Nanobody variants against the Curtobacterium UPF0102 protein DEI97_010465

Target, DEI97_010465: MTNRADRPDVGGALPRRDPRRTTGNVGEDHAVEWLERHGFSIIDRNWRCARGEVDIVARDGDTIVFIEVKTRTGQTTGHPLEAVTPRKLARIRQLVPAWFHAHRDQTARAIRIDCIAVTMIADHVAIEHVEALG

Starting nanobody (VHH): QVQLVESGGALVQPGGSLRLSCAASGFSFSDYGFRWYRQAPGKEREWVAYINRQGTYWSYEDSVKGRFTISRDDARNTVYLQMNSLKPEDTAVYYCAKVNWGTRDVWSLSWGQGTQVTVSS

The two are predicted to dock like this:
Amino acid sequence: MTNRADRPDVGGALPRRDPRRTTGNVGEDHAVEWLERHGFSIIDRNWRCARGEVDIVARDGDTIVFIEVKTRTGQTTGHPLEAVTPRKLARIRQLVPAWFHAHRDQTARAIRIDCIAVTMIADHVAIEHVEALG
Amino acid sequence: QVQLVESGGALVQPGGSLRLSCAASGFSFSDYGFRWYRQAPGKEREWVAYINRQGTYWSYEDSVKGRFTISRDDARNTVYLQMNSLKPEDTAVYYCAKVNWGTRDVWSLSWGQGTQVTVSS
Repeated sequence: MTNRADRPDVGGALPRRDPRRTTGNVGEDHAVEWLERHGFSIIDRNWRCARGEVDIVARDGDTIVFIEVKTRTGQTTGHPLEAVTPRKLARIRQLVPAWFHAHRDQTARAIRIDCIAVTMIADHVAIEHVEALG
Repeated sequence: QVQLVESGGALVQPGGSLRLSCAASGFSFSDYGFRWYRQAPGKEREWVAYINRQGTYWSYEDSVKGRFTISRDDARNTVYLQMNSLKPEDTAVYYCAKVNWGTRDVWSLSWGQGTQVTVSS
């Protein structure tokens, strides 16, 4: 007899109600500043639902962009695309309808999923923005 | 030339409060977000807080959440750090910082001279 069913798990304490991260968000703060300098407006941060979490949701004109932020120290050893699999992209896409359901006041002509890689070396910050991962 | 001048550091007892100020000049204040960092003796400089250019987003390092508040006053070209419930581990030189925009992909940070906060009984 093998029967596997996903159940809601309410066994532990829920995450804090404050949407701010519990650890330093240095890389994400750099991504926010980069986005704002390049014409994006930040809508949401660290948004969570049963299917996962989105690091940043931003508006770029008529497009709403769901953004994954990767933070690295020192020299990069690979391209950001190596760290984002088709499975991860599909998971992010699954969050989009839930996000819009929770944000009924938001409309968009297009949806995009981007990645921002932030590399921090001493007093320097390198930003790599990869548009339209999928 | 970019100048950031921190002030308001003092000696306070545990549980006390201080408000640090960062007076900015030499650039268009409203175009930038601002950060506070701190450096304790013998330690590397660590990030404390960030506020974006519009003042609509802010973030904090975990050990200061709920105790520290970053804010900005664009009319006075000044950034603040309100520090409440101070602890001995908050003892450090506090620095105000902003990003210097260079190329699209590489930036650098400018710092002030710092202001000393000492929390001691």

The site combines a target helical stretch, from about Arg21 to His38, with a strand running from His124 to Ile127. The binder's CDR1 and CDR2 meet the helix around Asp29, His30, Glu33 and Glu36, while CDR3 covers target Trp34 and pairs with the strand through backbone hydrogen bonds. Numbering is sequential along each chain and follows no antibody scheme. All structures and binding effects described here are computed predictions, not experimental findings. Each candidate is made from the best design so far, called the template, and compared with it.

R104Y comes out behind the starting design in the prediction. In CDR3, Arg104 lies against target Trp34 and makes a backbone hydrogen bond to it. Tyrosine could in principle keep that bond, so the cost may lie in exchanging a flexible, charged chain for a rigid ring, but the candidate's pose is uncertain.

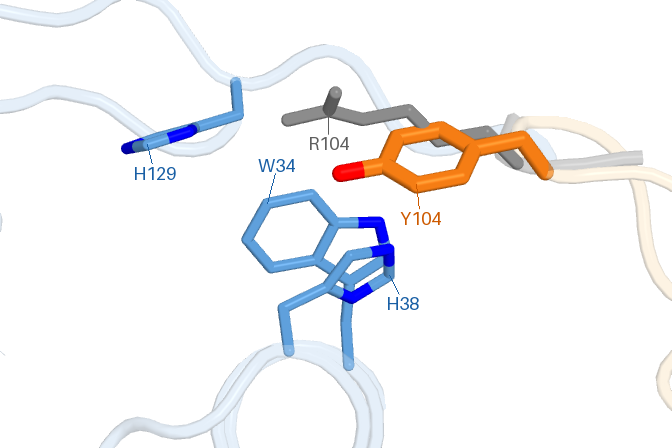
R104Y near target Trp34, His38 and His129, with the old side chain in gray, the new one in orange and target residues in blue. Dashes in these pictures mark polar contacts in a single prediction; the discussion ignores those that don't recur across predictions.

N52H is predicted to bind far more weakly. Asn52 in CDR2 rests against target Glu36 and hydrogen-bonds to it. Histidine can also donate a hydrogen bond, but its ring may be too large for this space. No reliable structure is available to confirm that.

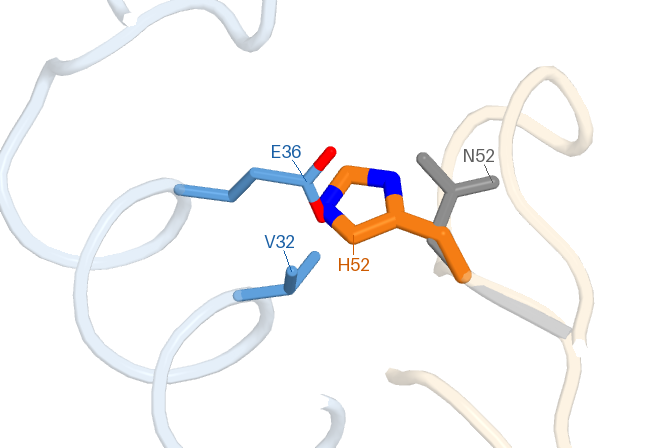
N52H overlaid on the template's pose, beside target Val32 and Glu36.

Y50F is predicted to destabilize the complex severely. Tyr50 in CDR2 sits against target Asp29, and phenylalanine removes only its hydroxyl. That contact alone does not explain so large a loss, although a polar tip plausibly suits this acidic surface.

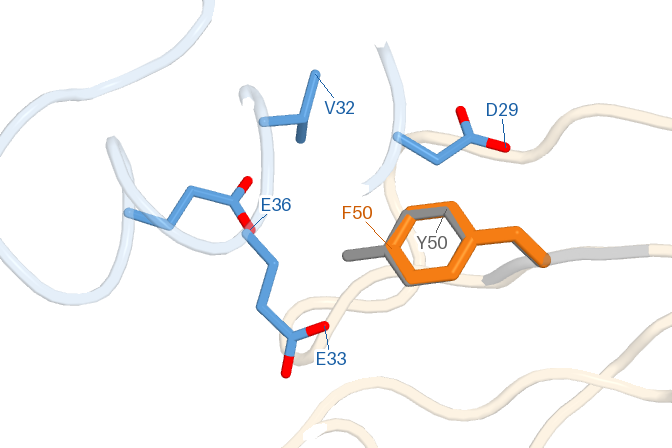
Y50F on the template's pose, with target Asp29, Val32, Glu33 and Glu36.

R35S/N52K falls far behind in the prediction. Arg35 in CDR1 forms a hydrogen bond with target His30 and a salt bridge with Glu33, which serine lacks the reach and charge to reproduce. Lysine meanwhile replaces the compact amide facing target Glu36. Either mutation could be responsible.

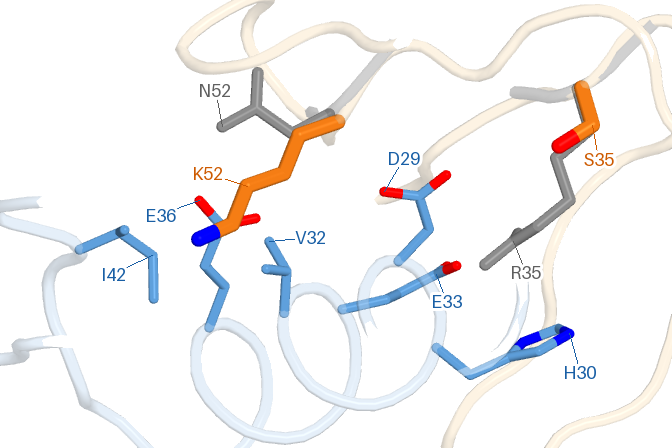
R35S/N52K on the template's pose, with target residues including His30, Glu33 and Glu36.

Much weaker binding is also predicted for Q54D/D105M. Gln54 in CDR2 only grazes target Glu36, and an aspartate there could repel it. Asp105 in CDR3 pairs backbone to backbone with target Ile127, an arrangement that methionine might disturb indirectly. The two effects cannot be separated.

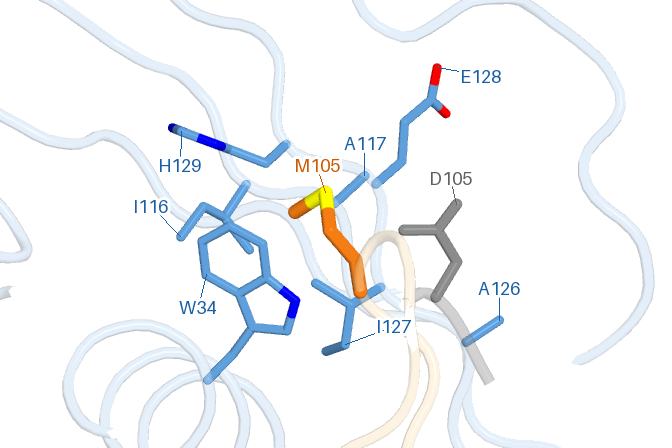
D105M on the template's pose, with target residues including Trp34, Ile127 and His129.

W58T is predicted to bind more tightly and becomes the template. Trp58 in CDR2 has no consistent target contact, and Thr58 merely brushes target Arg45, but the binder shifts its pose. Its Arg53 gains a backbone hydrogen bond to target Glu36, and its Glu61 settles against target Arg17. In CDR3, Asp105 gains a hydrogen bond to target Trp34 as Arg104 loses its contacts there. The benefit seems indirect, with the smaller side chain allowing the nanobody to seat differently.

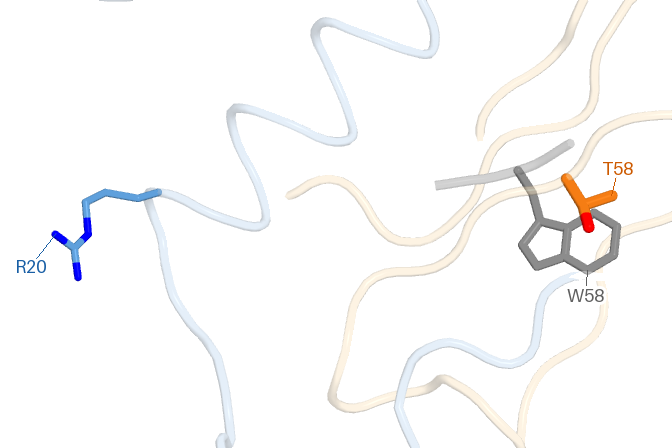
W58T shown with target Arg20.

Y50K/W107F comes out far behind the new template in the prediction. Lysine removes the binder ring that lies against target Asp29. Phenylalanine shrinks Trp107 in CDR3, which touches target Trp34, Val125 and Ile127 and pairs with the Val125 backbone. The model cannot place this candidate reliably, and the pair alone does not reveal which mutation is costly.

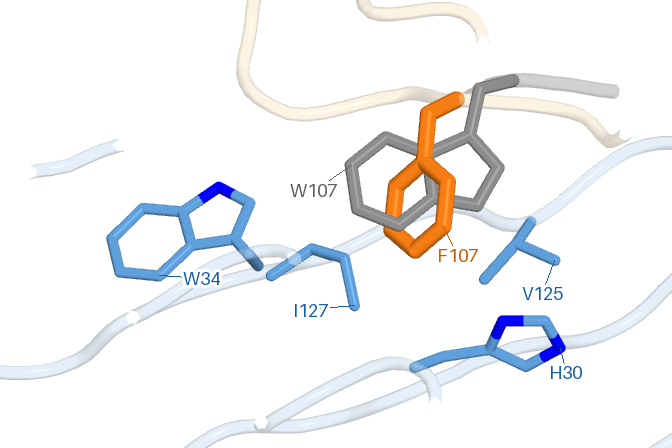
W107F among target His30, Trp34, Val125 and Ile127.

Y57E is predicted to destabilize the complex greatly. Tyr57 in CDR2 hydrogen-bonds to target Asp29 and Arg45 and leans on Val32 and Arg45. Glutamate might attract the arginine, but it gives up the aromatic surface and brings negative charge toward Asp29, which probably outweighs that attraction.

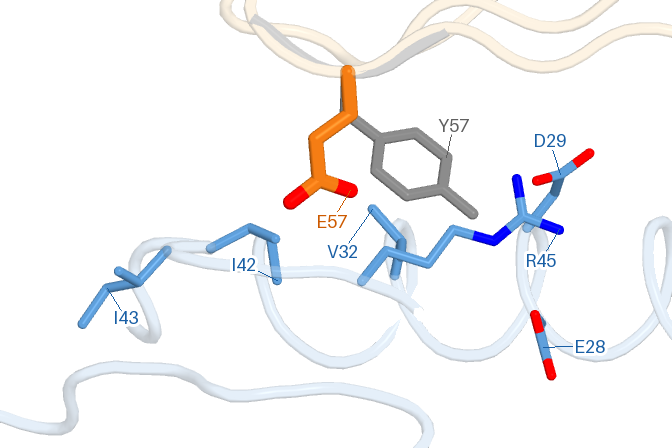
Y57E on the template's pose, with target residues including Asp29, Val32 and Arg45.

With V106E, predicted binding is far weaker. Val106 in CDR3 makes only glancing contact with target Val125 and Ala126, too little to explain the result. It does lie between two binder residues that pair with the target strand, so valine's preference for an extended backbone may matter.

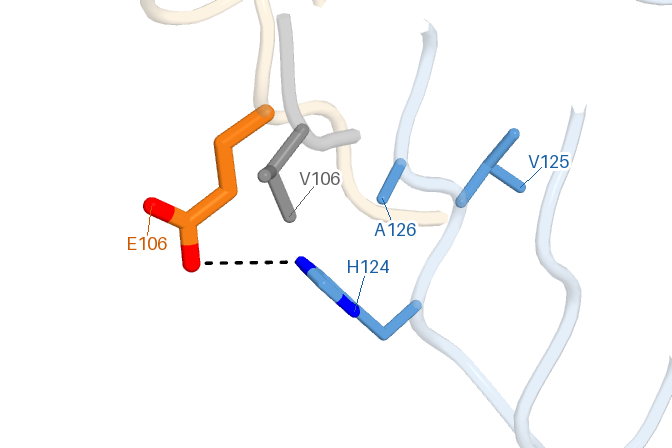
V106E beside target His124, Val125 and Ala126.

S108H likewise lands far behind in the prediction. Ser108 in CDR3 just skims target Asp123 and His124. A ring might crowd the end of the paired strands, though these light contacts leave the cause open.

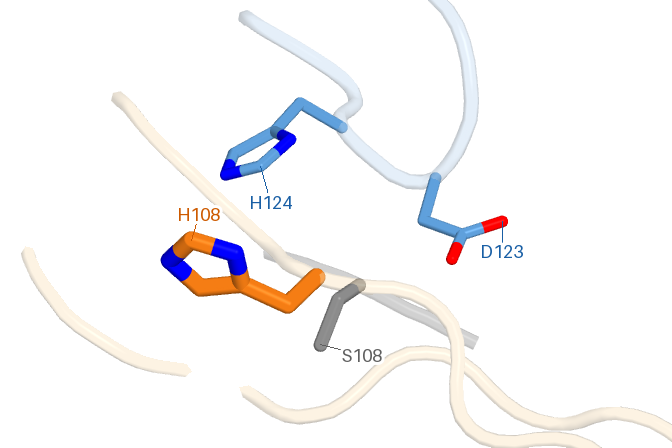
S108H beside target Asp123 and His124.

Q54A/S59N is predicted to stabilize the complex, and both CDR2 mutations join W58T in the template. Ala54 stays in faint contact with target Glu36 but no longer reaches Ser41. Asn59 keeps serine's hydrogen bond to target Asp29 and now also fits closely against it. Elsewhere in the binder, Tyr50 gains a hydrogen bond to target Glu33, and Thr58 gains a backbone hydrogen bond to target Arg45 while Tyr57 loses its bond to that arginine. The longer amide plausibly fills the space by Asp29 better, but neither mutation is tested alone.

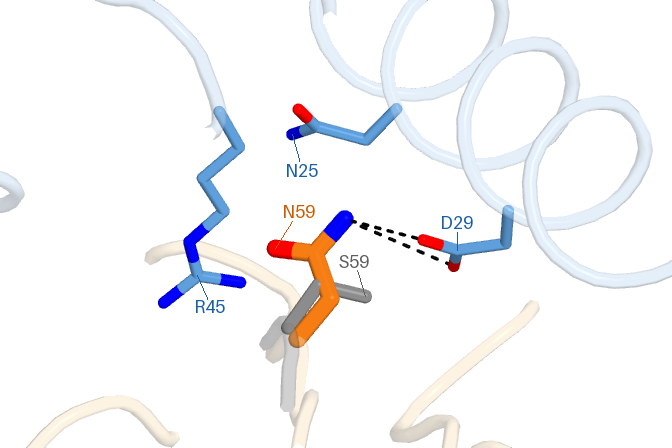
S59N with target Asn25, Asp29 and Arg45.

G33T is predicted to bind much more weakly than this template. Gly33 in CDR1 comes close enough to make a backbone hydrogen bond to target Glu33. A branched side chain probably obstructs that approach or changes the shape of the loop.

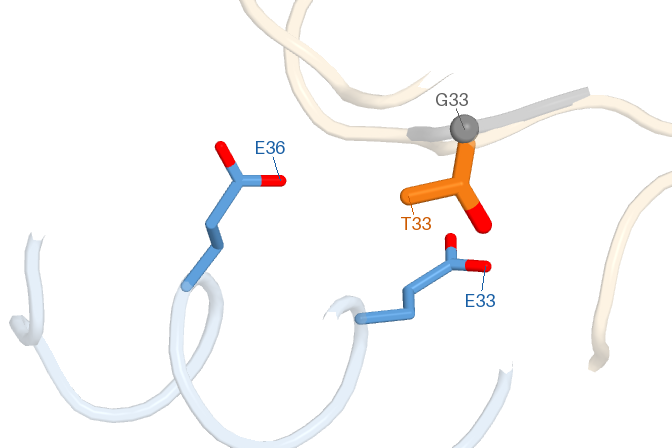
G33T on the template's pose, near target Glu33 and Glu36.

The prediction puts W107Y/L109S far behind. Binder Trp107 and Leu109 make backbone-to-backbone hydrogen bonds with target Val125 and Asp123, respectively. Tyrosine would bring a hydroxyl to the largely nonpolar patch under Trp107, and serine could loosen the end of CDR3. With no dependable pose, neither can be singled out.

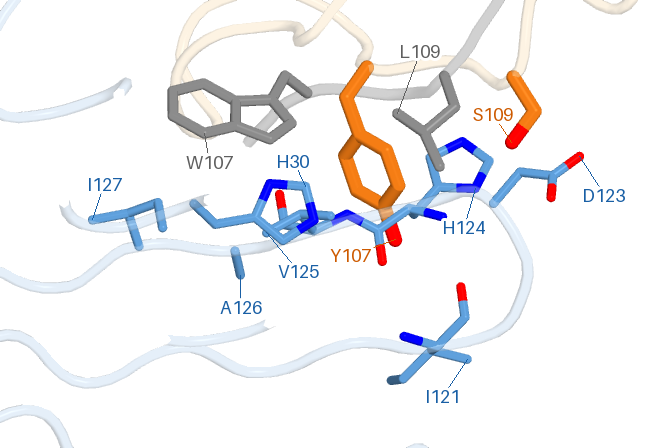
W107Y/L109S on the template's pose, with target residues including His30, Asp123, Val125 and Ile127.

R35N is predicted to destabilize the complex sharply. Asparagine is neutral and much shorter than the binder's Arg35, so it cannot keep the salt bridge to target Glu33 and may not reach His30. Together with the earlier serine-containing candidate, this suggests a need for both length and positive charge.

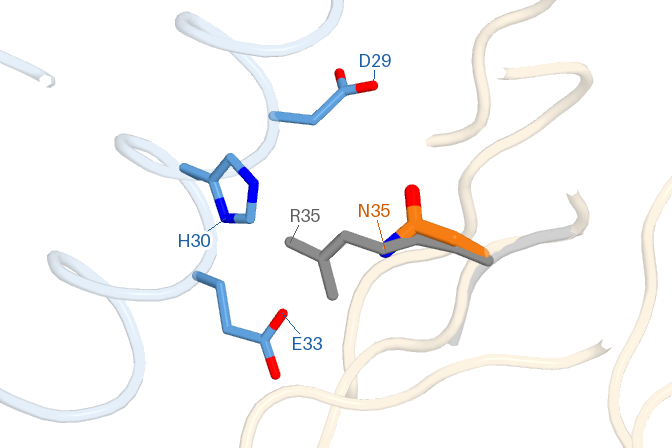
R35N on the template's pose, with target Asp29, His30 and Glu33.

W107F on its own comes out ahead in the prediction and is carried into the template. Phe107 keeps both the backbone pairing and the close contact with target Val125, and trades contacts with Trp34 and Ile127 for one with His30. Binder Trp101 now meets target Trp34, and binder Arg104 regains its backbone hydrogen bond there, so the smaller ring may let CDR3 sit better against the helix. There are apparent costs: binder Asp105 loses its packing against target Ile127, Leu109 loses its backbone bond with target Asp123, and Lys65 approaches the like-charged target Arg21. The result points to Y50K as the likely burden in Y50K/W107F, although the template has changed since then.

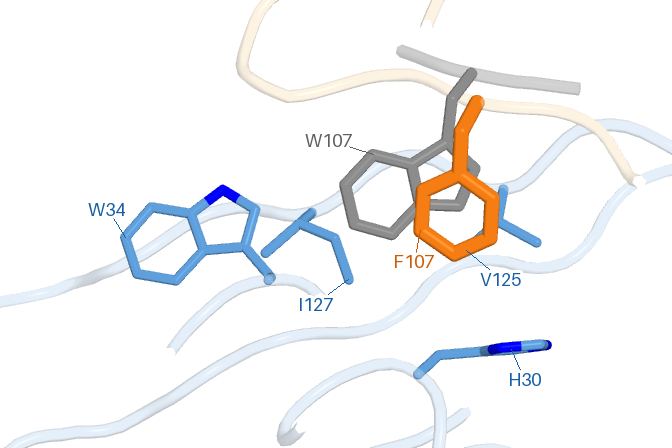
W107F with target His30, Trp34, Val125 and Ile127.

A54K/W101Y is predicted to bind far more weakly. Binder Ala54 now makes a backbone hydrogen bond to target Glu36, and Trp101 in CDR3 spreads across target Glu33, Trp34 and Arg37. Tyrosine offers less surface, and lysine may be too bulky despite its complementary charge. Their separate contributions are unknown.

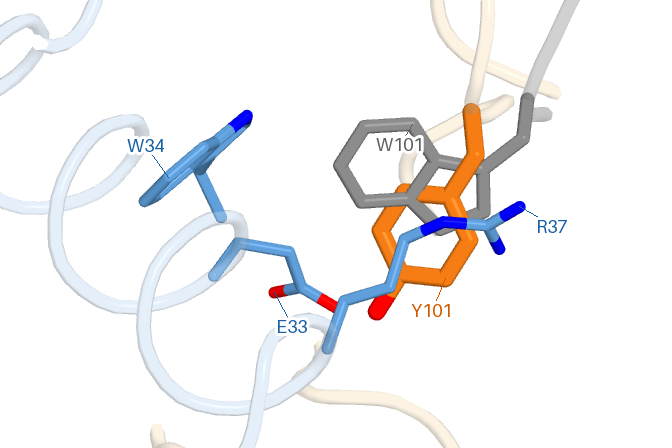
W101Y on the template's pose, with target Glu33, Trp34 and Arg37.

N52Y/T58W comes out far behind in the prediction. Tyrosine replaces the binder amide that bonds to target Glu36, and tryptophan returns where Thr58 makes a backbone hydrogen bond to target Arg45. Added bulk in CDR2 is a plausible cause at either position, in line with the single mutations N52H and W58T.

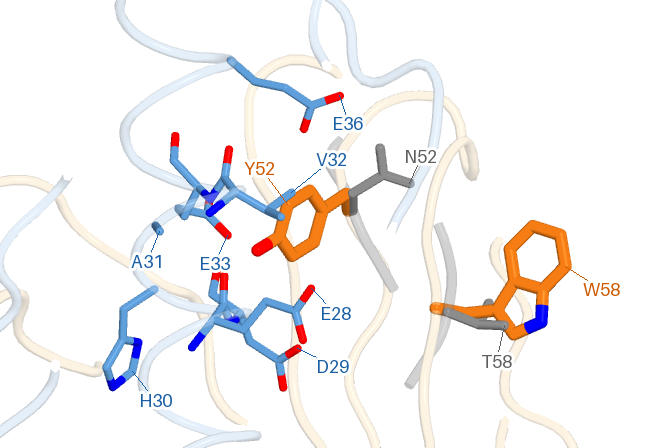
N52Y/T58W on the template's pose, with target residues including Asp29, Val32, Glu33 and Glu36.

The best design overall carries Q54A/W58T/S59N/W107F. It is predicted to bind far more tightly than the start, and its interface is modelled with confidence.

Final nanobody: QVQLVESGGALVQPGGSLRLSCAASGFSFSDYGFRWYRQAPGKEREWVAYINRAGTYTNYEDSVKGRFTISRDDARNTVYLQMNSLKPEDTAVYYCAKVNWGTRDVFSLSWGQGTQVTVSS

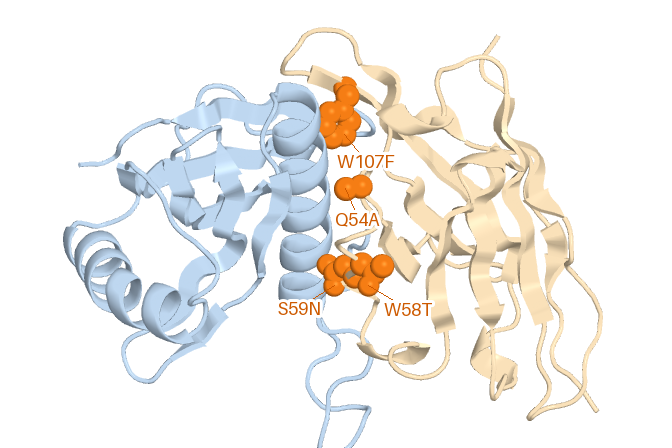
The whole final complex, with the target in pale blue, the binder in pale orange and the Q54A/W58T/S59N/W107F side chains as orange spheres.

The predictions favor a binder that meets the acidic face of the helix with well-fitted hydrogen-bond donors. That means a long, positive Arg35 for target His30 and Glu33, a compact Asn52 for target Glu36, and Asn59 for target Asp29 and Arg45. Binder Tyr50 and Tyr57 supply both ring surface for target Val32 and hydrogen bonds to the surrounding carboxylates. Small residues are favored at binder positions 33 and 58, and alanine is accommodated at 54. At the edge of the site, framework Glu46 and Asp62 form salt bridges with target Arg17 and Arg21, though no candidate tests them.

In CDR3, the predictions favor a broad Trp101 over the helix, Arg104 beside target Trp34 and His38, and an Asp105–Val106–Phe107 segment that pairs with the target strand, with phenylalanine preferred to tryptophan. They argue against added bulk at binder positions 33, 52, 58 and 108, glutamate at 57 or 106, shortening Arg35, and removing the hydroxyl of Tyr50.